The target was a type III secretion system chaperone from Chromobacterium. Its binding site spanned a β-sheet and the adjoining helices and loops, and the binder was a 67-residue miniprotein. Every structure and effect reported here was computed, not measured.

Target sequence: MQTQHLLEQFAAGIGIPGARFDHDGLCQLTIDGDFDVAIRQDSDDTLTLIGVVARDLPRDLSPAIQAELLADALNPLKRQAPGLGIEAQTRSLLLYWTLEVTRSSLPDFHDRFSLLIESMRDWRMRLSRHGDDQPQPSPHHNLA

Starting binder sequence: SELASRYLGRLPPPLTREERELAAARAVSGATIAADDPAAERVSFYLLLLLVYGADTPEVRRARRRQ

Step 1 made L51K in the binder's third helix, where Leu51 lay against target Glu87 and Gln89. Predicted binding was unchanged, and the start remained the running best. Lysine kept both contacts and hydrogen-bonded to Gln89, suggesting that its long aliphatic stem could stand in for leucine.

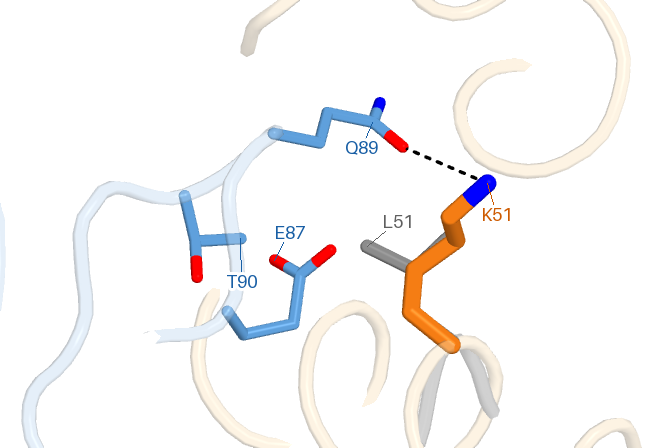
L51K beside target Glu87, Gln89 and Thr90, with the old side chain gray, the new one orange and target residues blue. Each close-up shows one of several predicted models, with close polar atoms joined by dashes; a bond that most other predictions lack is treated as absent in the text.

Step 2, V52H, replaced the neighboring valine, which rested on target Glu87 and Leu94. The substitution was predicted to be severely damaging. The binder could not be placed reliably, so crowding by the larger, polar ring was only a possible explanation.

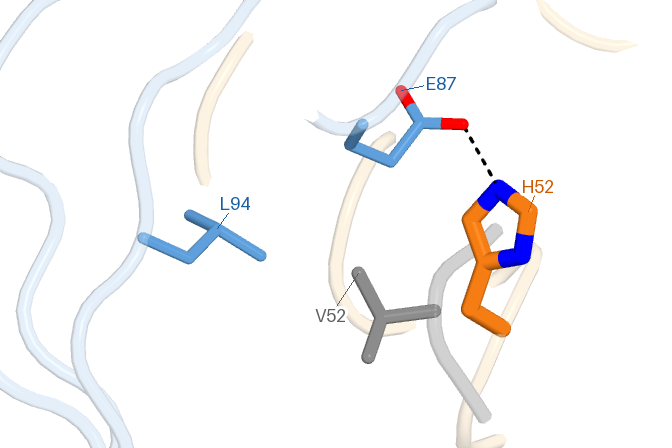
V52H with target Glu87 and Leu94.

In step 3, Y7D altered a loop tyrosine that contacted target Ile31, Phe113 and Ile117 and hydrogen-bonded to Ser114. Predicted binding was reduced. Aspartate only grazed target Ile31 and Asp32, and binder Gly9 lost its backbone bond to target Ile14. A short, charged side chain probably could not cover this largely hydrophobic patch.

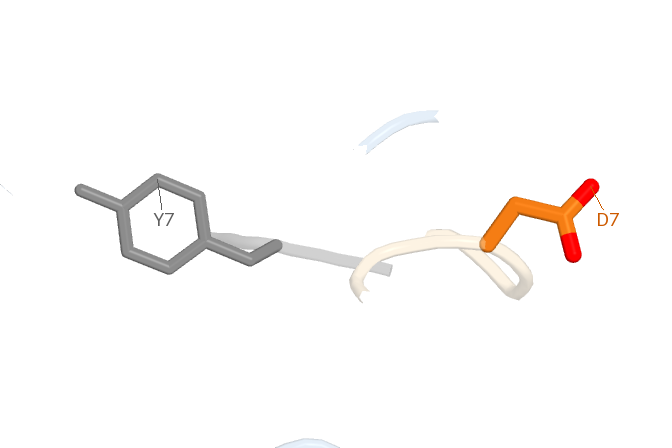
Y7D, with the old binder superposed on the new pose.

Step 4 combined L3T+L11Y+F45T. Binder Leu3, in the first helix, touched target His110; loop residue Leu11 touched target Ile16 and Ala19; and Phe45, in the third helix, covered target Gln28, Asp36, Val37, Ala38 and Val52. The set was predicted to be neutral and was not kept. Tyr11 spread onto target Gly18, Cys27 and Leu29 and bonded to the Arg20 backbone, while Thr3 had no stable partner and Thr45 only hydrogen-bonded to target Arg55. Gains and losses may have canceled.

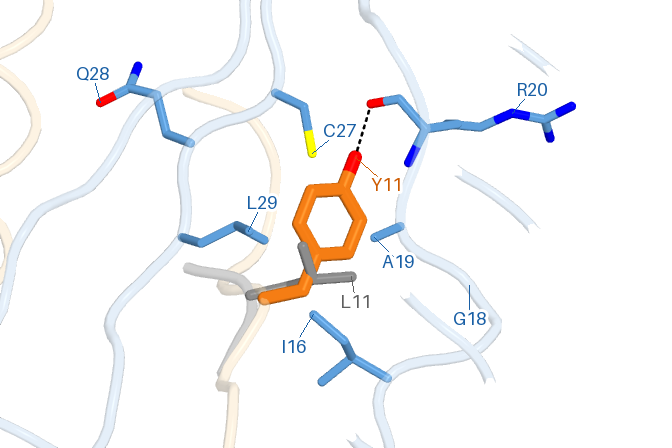
L11Y among target Ile16, Gly18, Ala19, Arg20, Cys27 and Leu29.

Step 5 introduced G9I at a loop glycine whose backbone bonded to that of target Ile14. Predicted binding was greatly improved, and this variant became the running best. Ile9 nestled against target Ile14, Leu29 and Ile31, and binder Leu3 gained contact with target Phe10 and Ile14. The side chain probably filled a hydrophobic hollow that glycine had left empty.

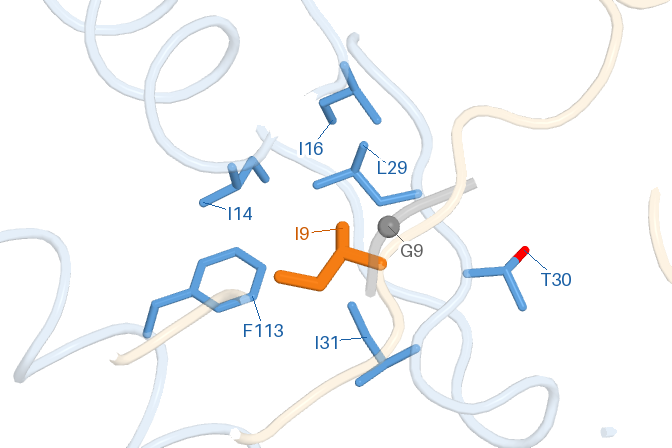
G9I among target Ile14, Leu29, Ile31 and Phe113.

Step 6, R10H, changed the next loop residue, which paired with the backbone of target Thr30. The variant scored level with the running best and was set aside. Histidine preserved the pairing, consistent with a position that acts through its main chain.

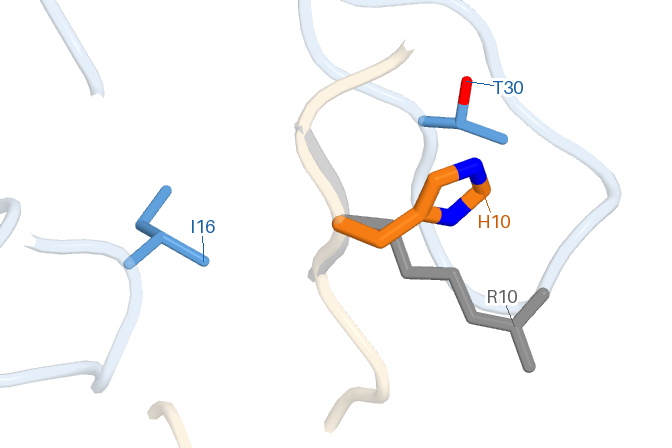
R10H beside target Ile16 and Thr30.

Step 7 tested Y7S+R10W+Y46H. Binder Tyr7 now lay on target Ile31, Ser114 and Ile117 and bonded to Glu118; Arg10 paired with target Thr30; and Tyr46, in the third helix, engaged target Asp24 and Leu26. The combination was predicted to destabilize the complex strongly. Trp10 kept the pairing, but Ser7 and His46 were left with hydrogen bonds to target Arg121 and Gln28, respectively. Lost tyrosine packing was a likely cause, although the effects could not be separated.

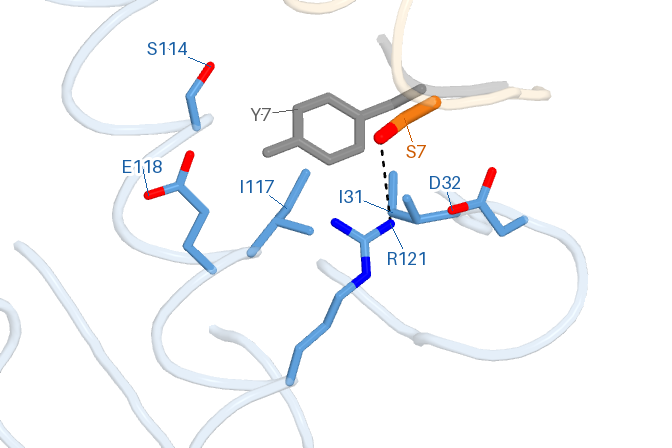
Y7S with target Ile31, Ser114, Ile117, Glu118 and Arg121.

In step 8, G30Q replaced a loop glycine whose backbone hydrogen-bonded to target Gln89. It scored far below the running best. No dependable bound structure emerged; the loop may need glycine's small size or unusual backbone angles.

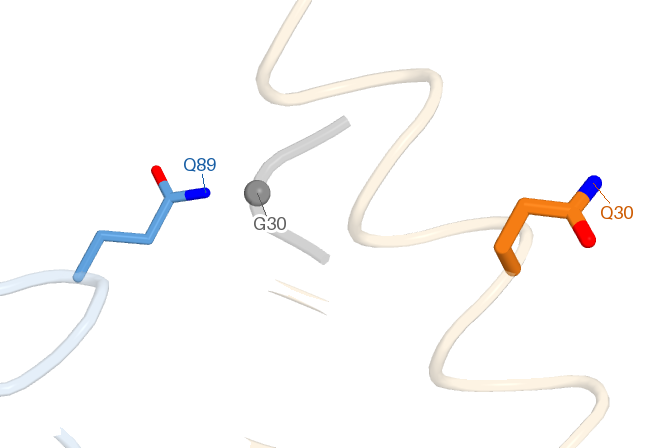
G30Q near target Gln89, with the variant superposed on the earlier design's pose.

Step 9 made A35L at a loop alanine with no lasting target contact. The change was predicted to be deleterious. Leucine merely brushed target Asp56, and the contacts did not explain the decline.

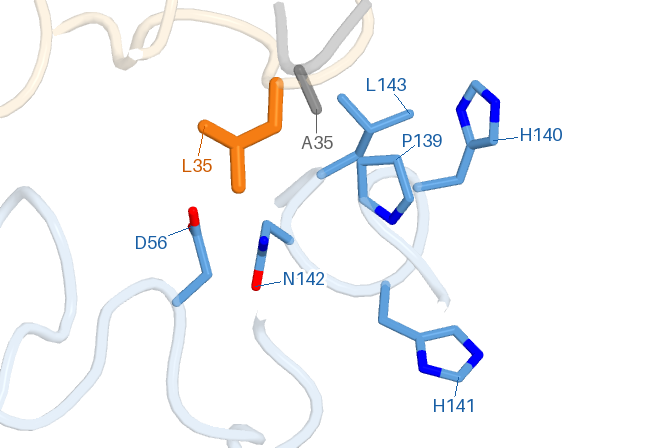
A35L near target Asp56 and Pro139 to Leu143.

Step 10, V52Y, returned to binder Val52, now resting on target Glu87. Predicted binding was sharply reduced. Tyrosine lay on target Leu94 instead, while binder Leu51, Leu49 and Arg26 lost contact with target Glu87, Ile50 and Gln89, respectively. Together with V52H, this suggested too little room for a ring.

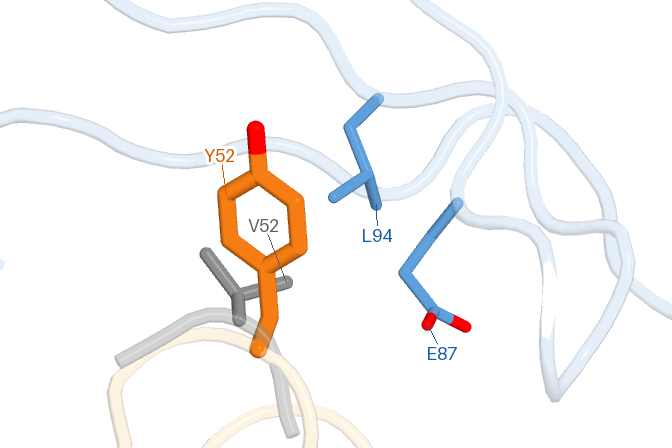
V52Y with target Glu87 and Leu94.

Step 11, I9L, exchanged the isoleucine lying against target Ile14, Leu29 and Ile31 for its isomer. The variant scored below the running best. Leucine reached target Phe10 and Phe113 but left Leu29. Shape therefore seemed to matter alongside hydrophobicity, perhaps because β-branching suits an extended backbone.

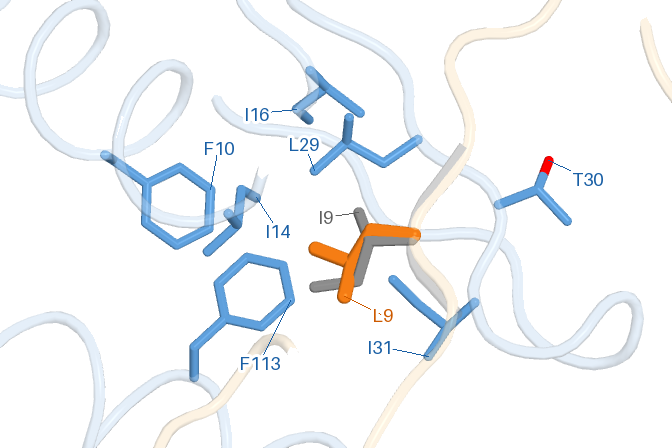
I9L among target Phe10, Ile14, Leu29, Ile31 and Phe113.

Step 12 made E41R in the third helix, where Glu41 had marginal contact with target Asp36, Arg55 and Asn142. The substitution was predicted to be beneficial and was carried forward. Arginine formed a salt bridge with target Asp36 and bonded to the Gly33 backbone. Turning repulsion into attraction probably outweighed the nearby positive charge of target Arg55.

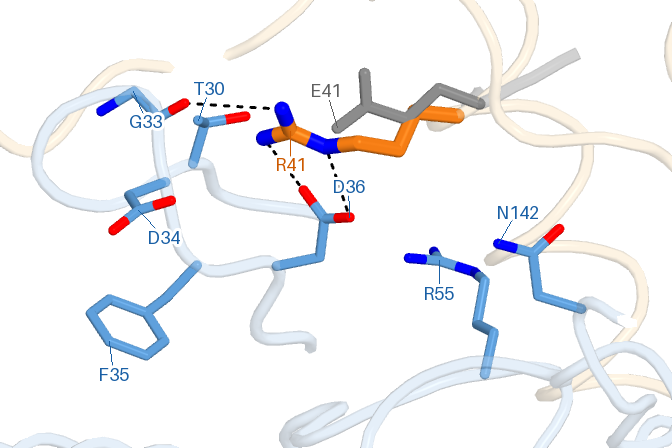
E41R with target Gly33, Asp36, Arg55 and Asn142.

In step 13, L8G removed the side chain of a loop leucine whose backbone bonded to target Asp32. This was predicted to be tolerated, and the running best stood. Glycine made the same bonds, so the side chain appeared dispensable.

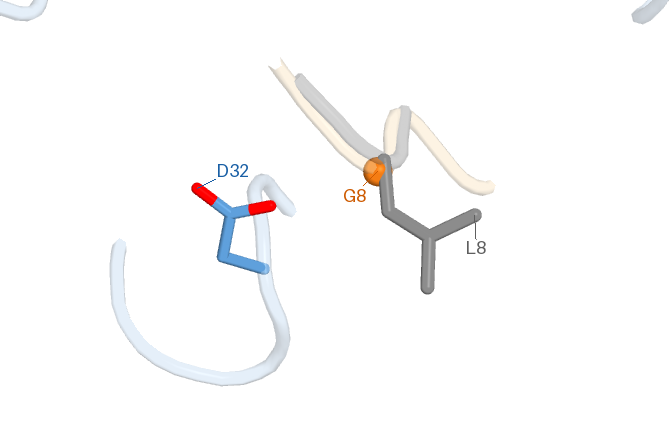
L8G beside target Asp32.

Step 14, T57D, changed a loop threonine that just reached target Asp24. The substitution was predicted to destabilize the complex. The new carboxylate sat close to that of Asp24, making charge repulsion the likely reason.

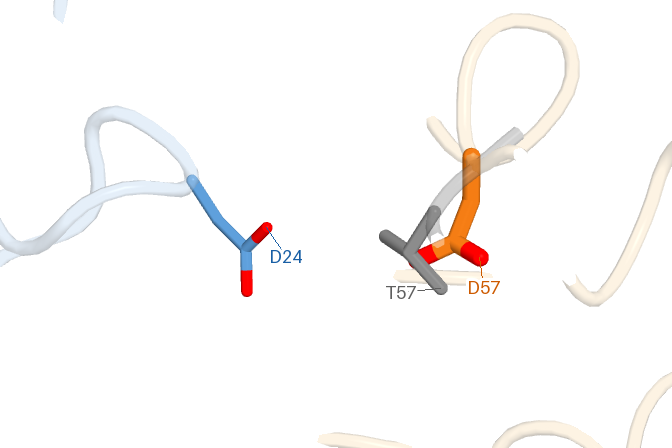
T57D beside target Asp24.

Step 15 combined L8R+R26L+Y53F. Binder Leu8 and second-helix Arg26 made backbone bonds to target Asp32 and Gln89, respectively, while third-helix Tyr53 lay on target Leu26, Arg40 and Ile50. The set was predicted to be advantageous and became the running best. Arg8 and binder Leu26 kept the backbone bonds, and Phe53 contacted target Arg40, Thr48 and Ile50. The less polar ring may have seated better, but no substitution could be credited individually.

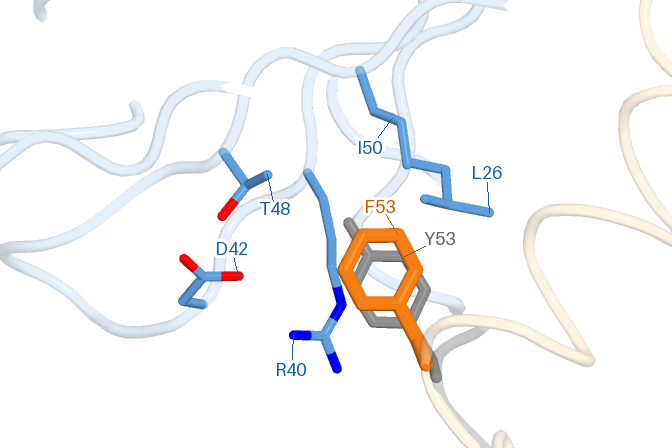
Y53F with target Leu26, Arg40, Thr48 and Ile50.

Step 16 tested Y7S+I9N+L51K. Binder Tyr7 still engaged target Ile31, Ser114, Ile117 and Glu118; Ile9 touched target Ile14, Leu29, Ile31 and Phe113; and Leu51 met target Glu87 and Gln89. Predicted binding was reduced. Ser7 had no stable partner, and Asn9 traded most of the packing for bonds to the backbones of target Ile14 and Asp32. Lys51 behaved as in step 1, pointing to lost hydrophobic contact in the loop as the probable cause.

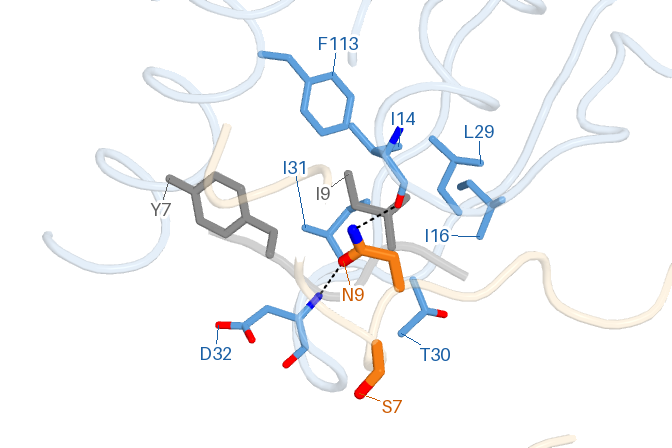
I9N and Y7S with target Ile14, Leu29, Ile31, Asp32 and Phe113.

Step 17 made A4L+R6K+L11H. In the binder's first helix, Ala4 touched target Ile14 and Arg6 formed a salt bridge with target Glu118; loop residue Leu11 lay on target Ile16, Gly18 and Ala19. Predicted binding was unchanged, and the set was not adopted. Leu4 extended to target Phe10, His110, Phe113 and Ser114, Lys6 lost the salt bridge, and His11 kept target Ala19 while bonding to the Gln28 backbone. Added packing may have offset the losses.

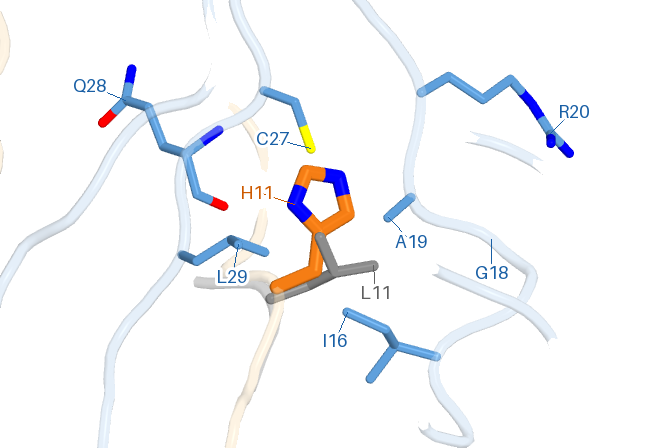
L11H with target Ile16, Gly18, Ala19 and Gln28.

Step 18, I9V, shortened the side chain set among target Ile14, Leu29, Ile31 and Phe113. The change was predicted to be neutral, and isoleucine was retained. Valine gave up target Ile31 but, unlike leucine, held Leu29, supporting a preference for β-branching.

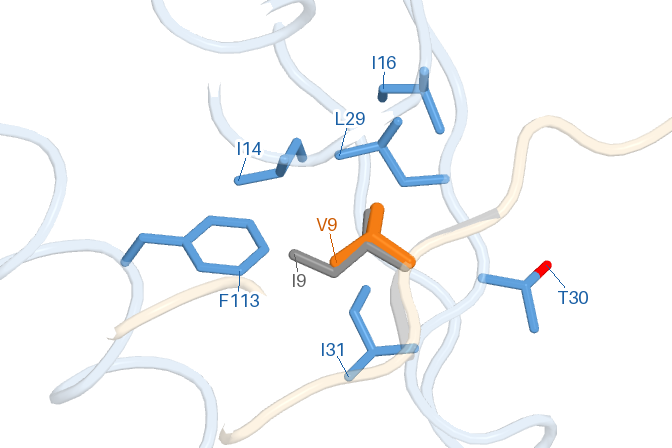
I9V among target Ile14, Leu29, Ile31 and Phe113.

The best design overall came from step 15 and carried L8R+G9I+R26L+E41R+Y53F. Its interface was modelled with confidence, and its predicted binding was greatly improved over the start.

Final binder sequence: SELASRYRIRLPPPLTREERELAAALAVSGATIAADDPAARRVSFYLLLLLVFGADTPEVRRARRRQ

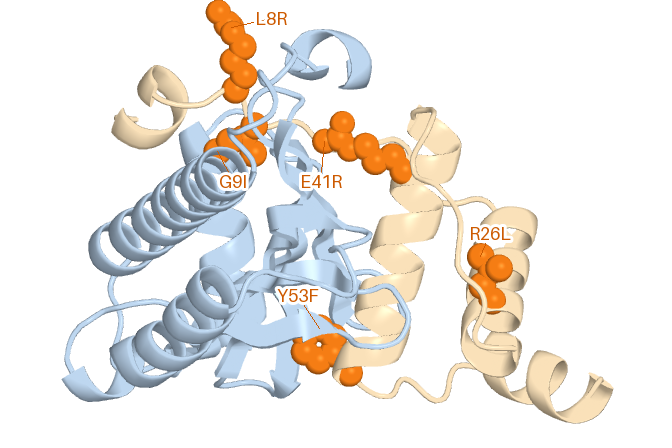
The final complex, with the target pale blue, the binder pale orange and side chains differing from the start as orange spheres.

The predictions favored a binder that gripped this target with an extended loop and its third helix. In the loop, they favored a β-branched hydrophobic residue at position 9, against target Ile14 and Leu29, and tyrosine at position 7, over target Ile31 and Ile117. Binder positions 8 and 10 supplied backbone hydrogen bonds and accepted other side chains. In the helix, they favored arginine at position 41, opposite target Asp36, and a compact valine at 52. Binder Phe45, Leu48, Leu49 and Phe53 covered the sheet, though none was varied alone. The changes to avoid, by prediction, were small polar residues at 7, glycine or leucine at 9, rings at 52, added bulk at 30 or 35, and negative charge near target Asp24 or Asp36.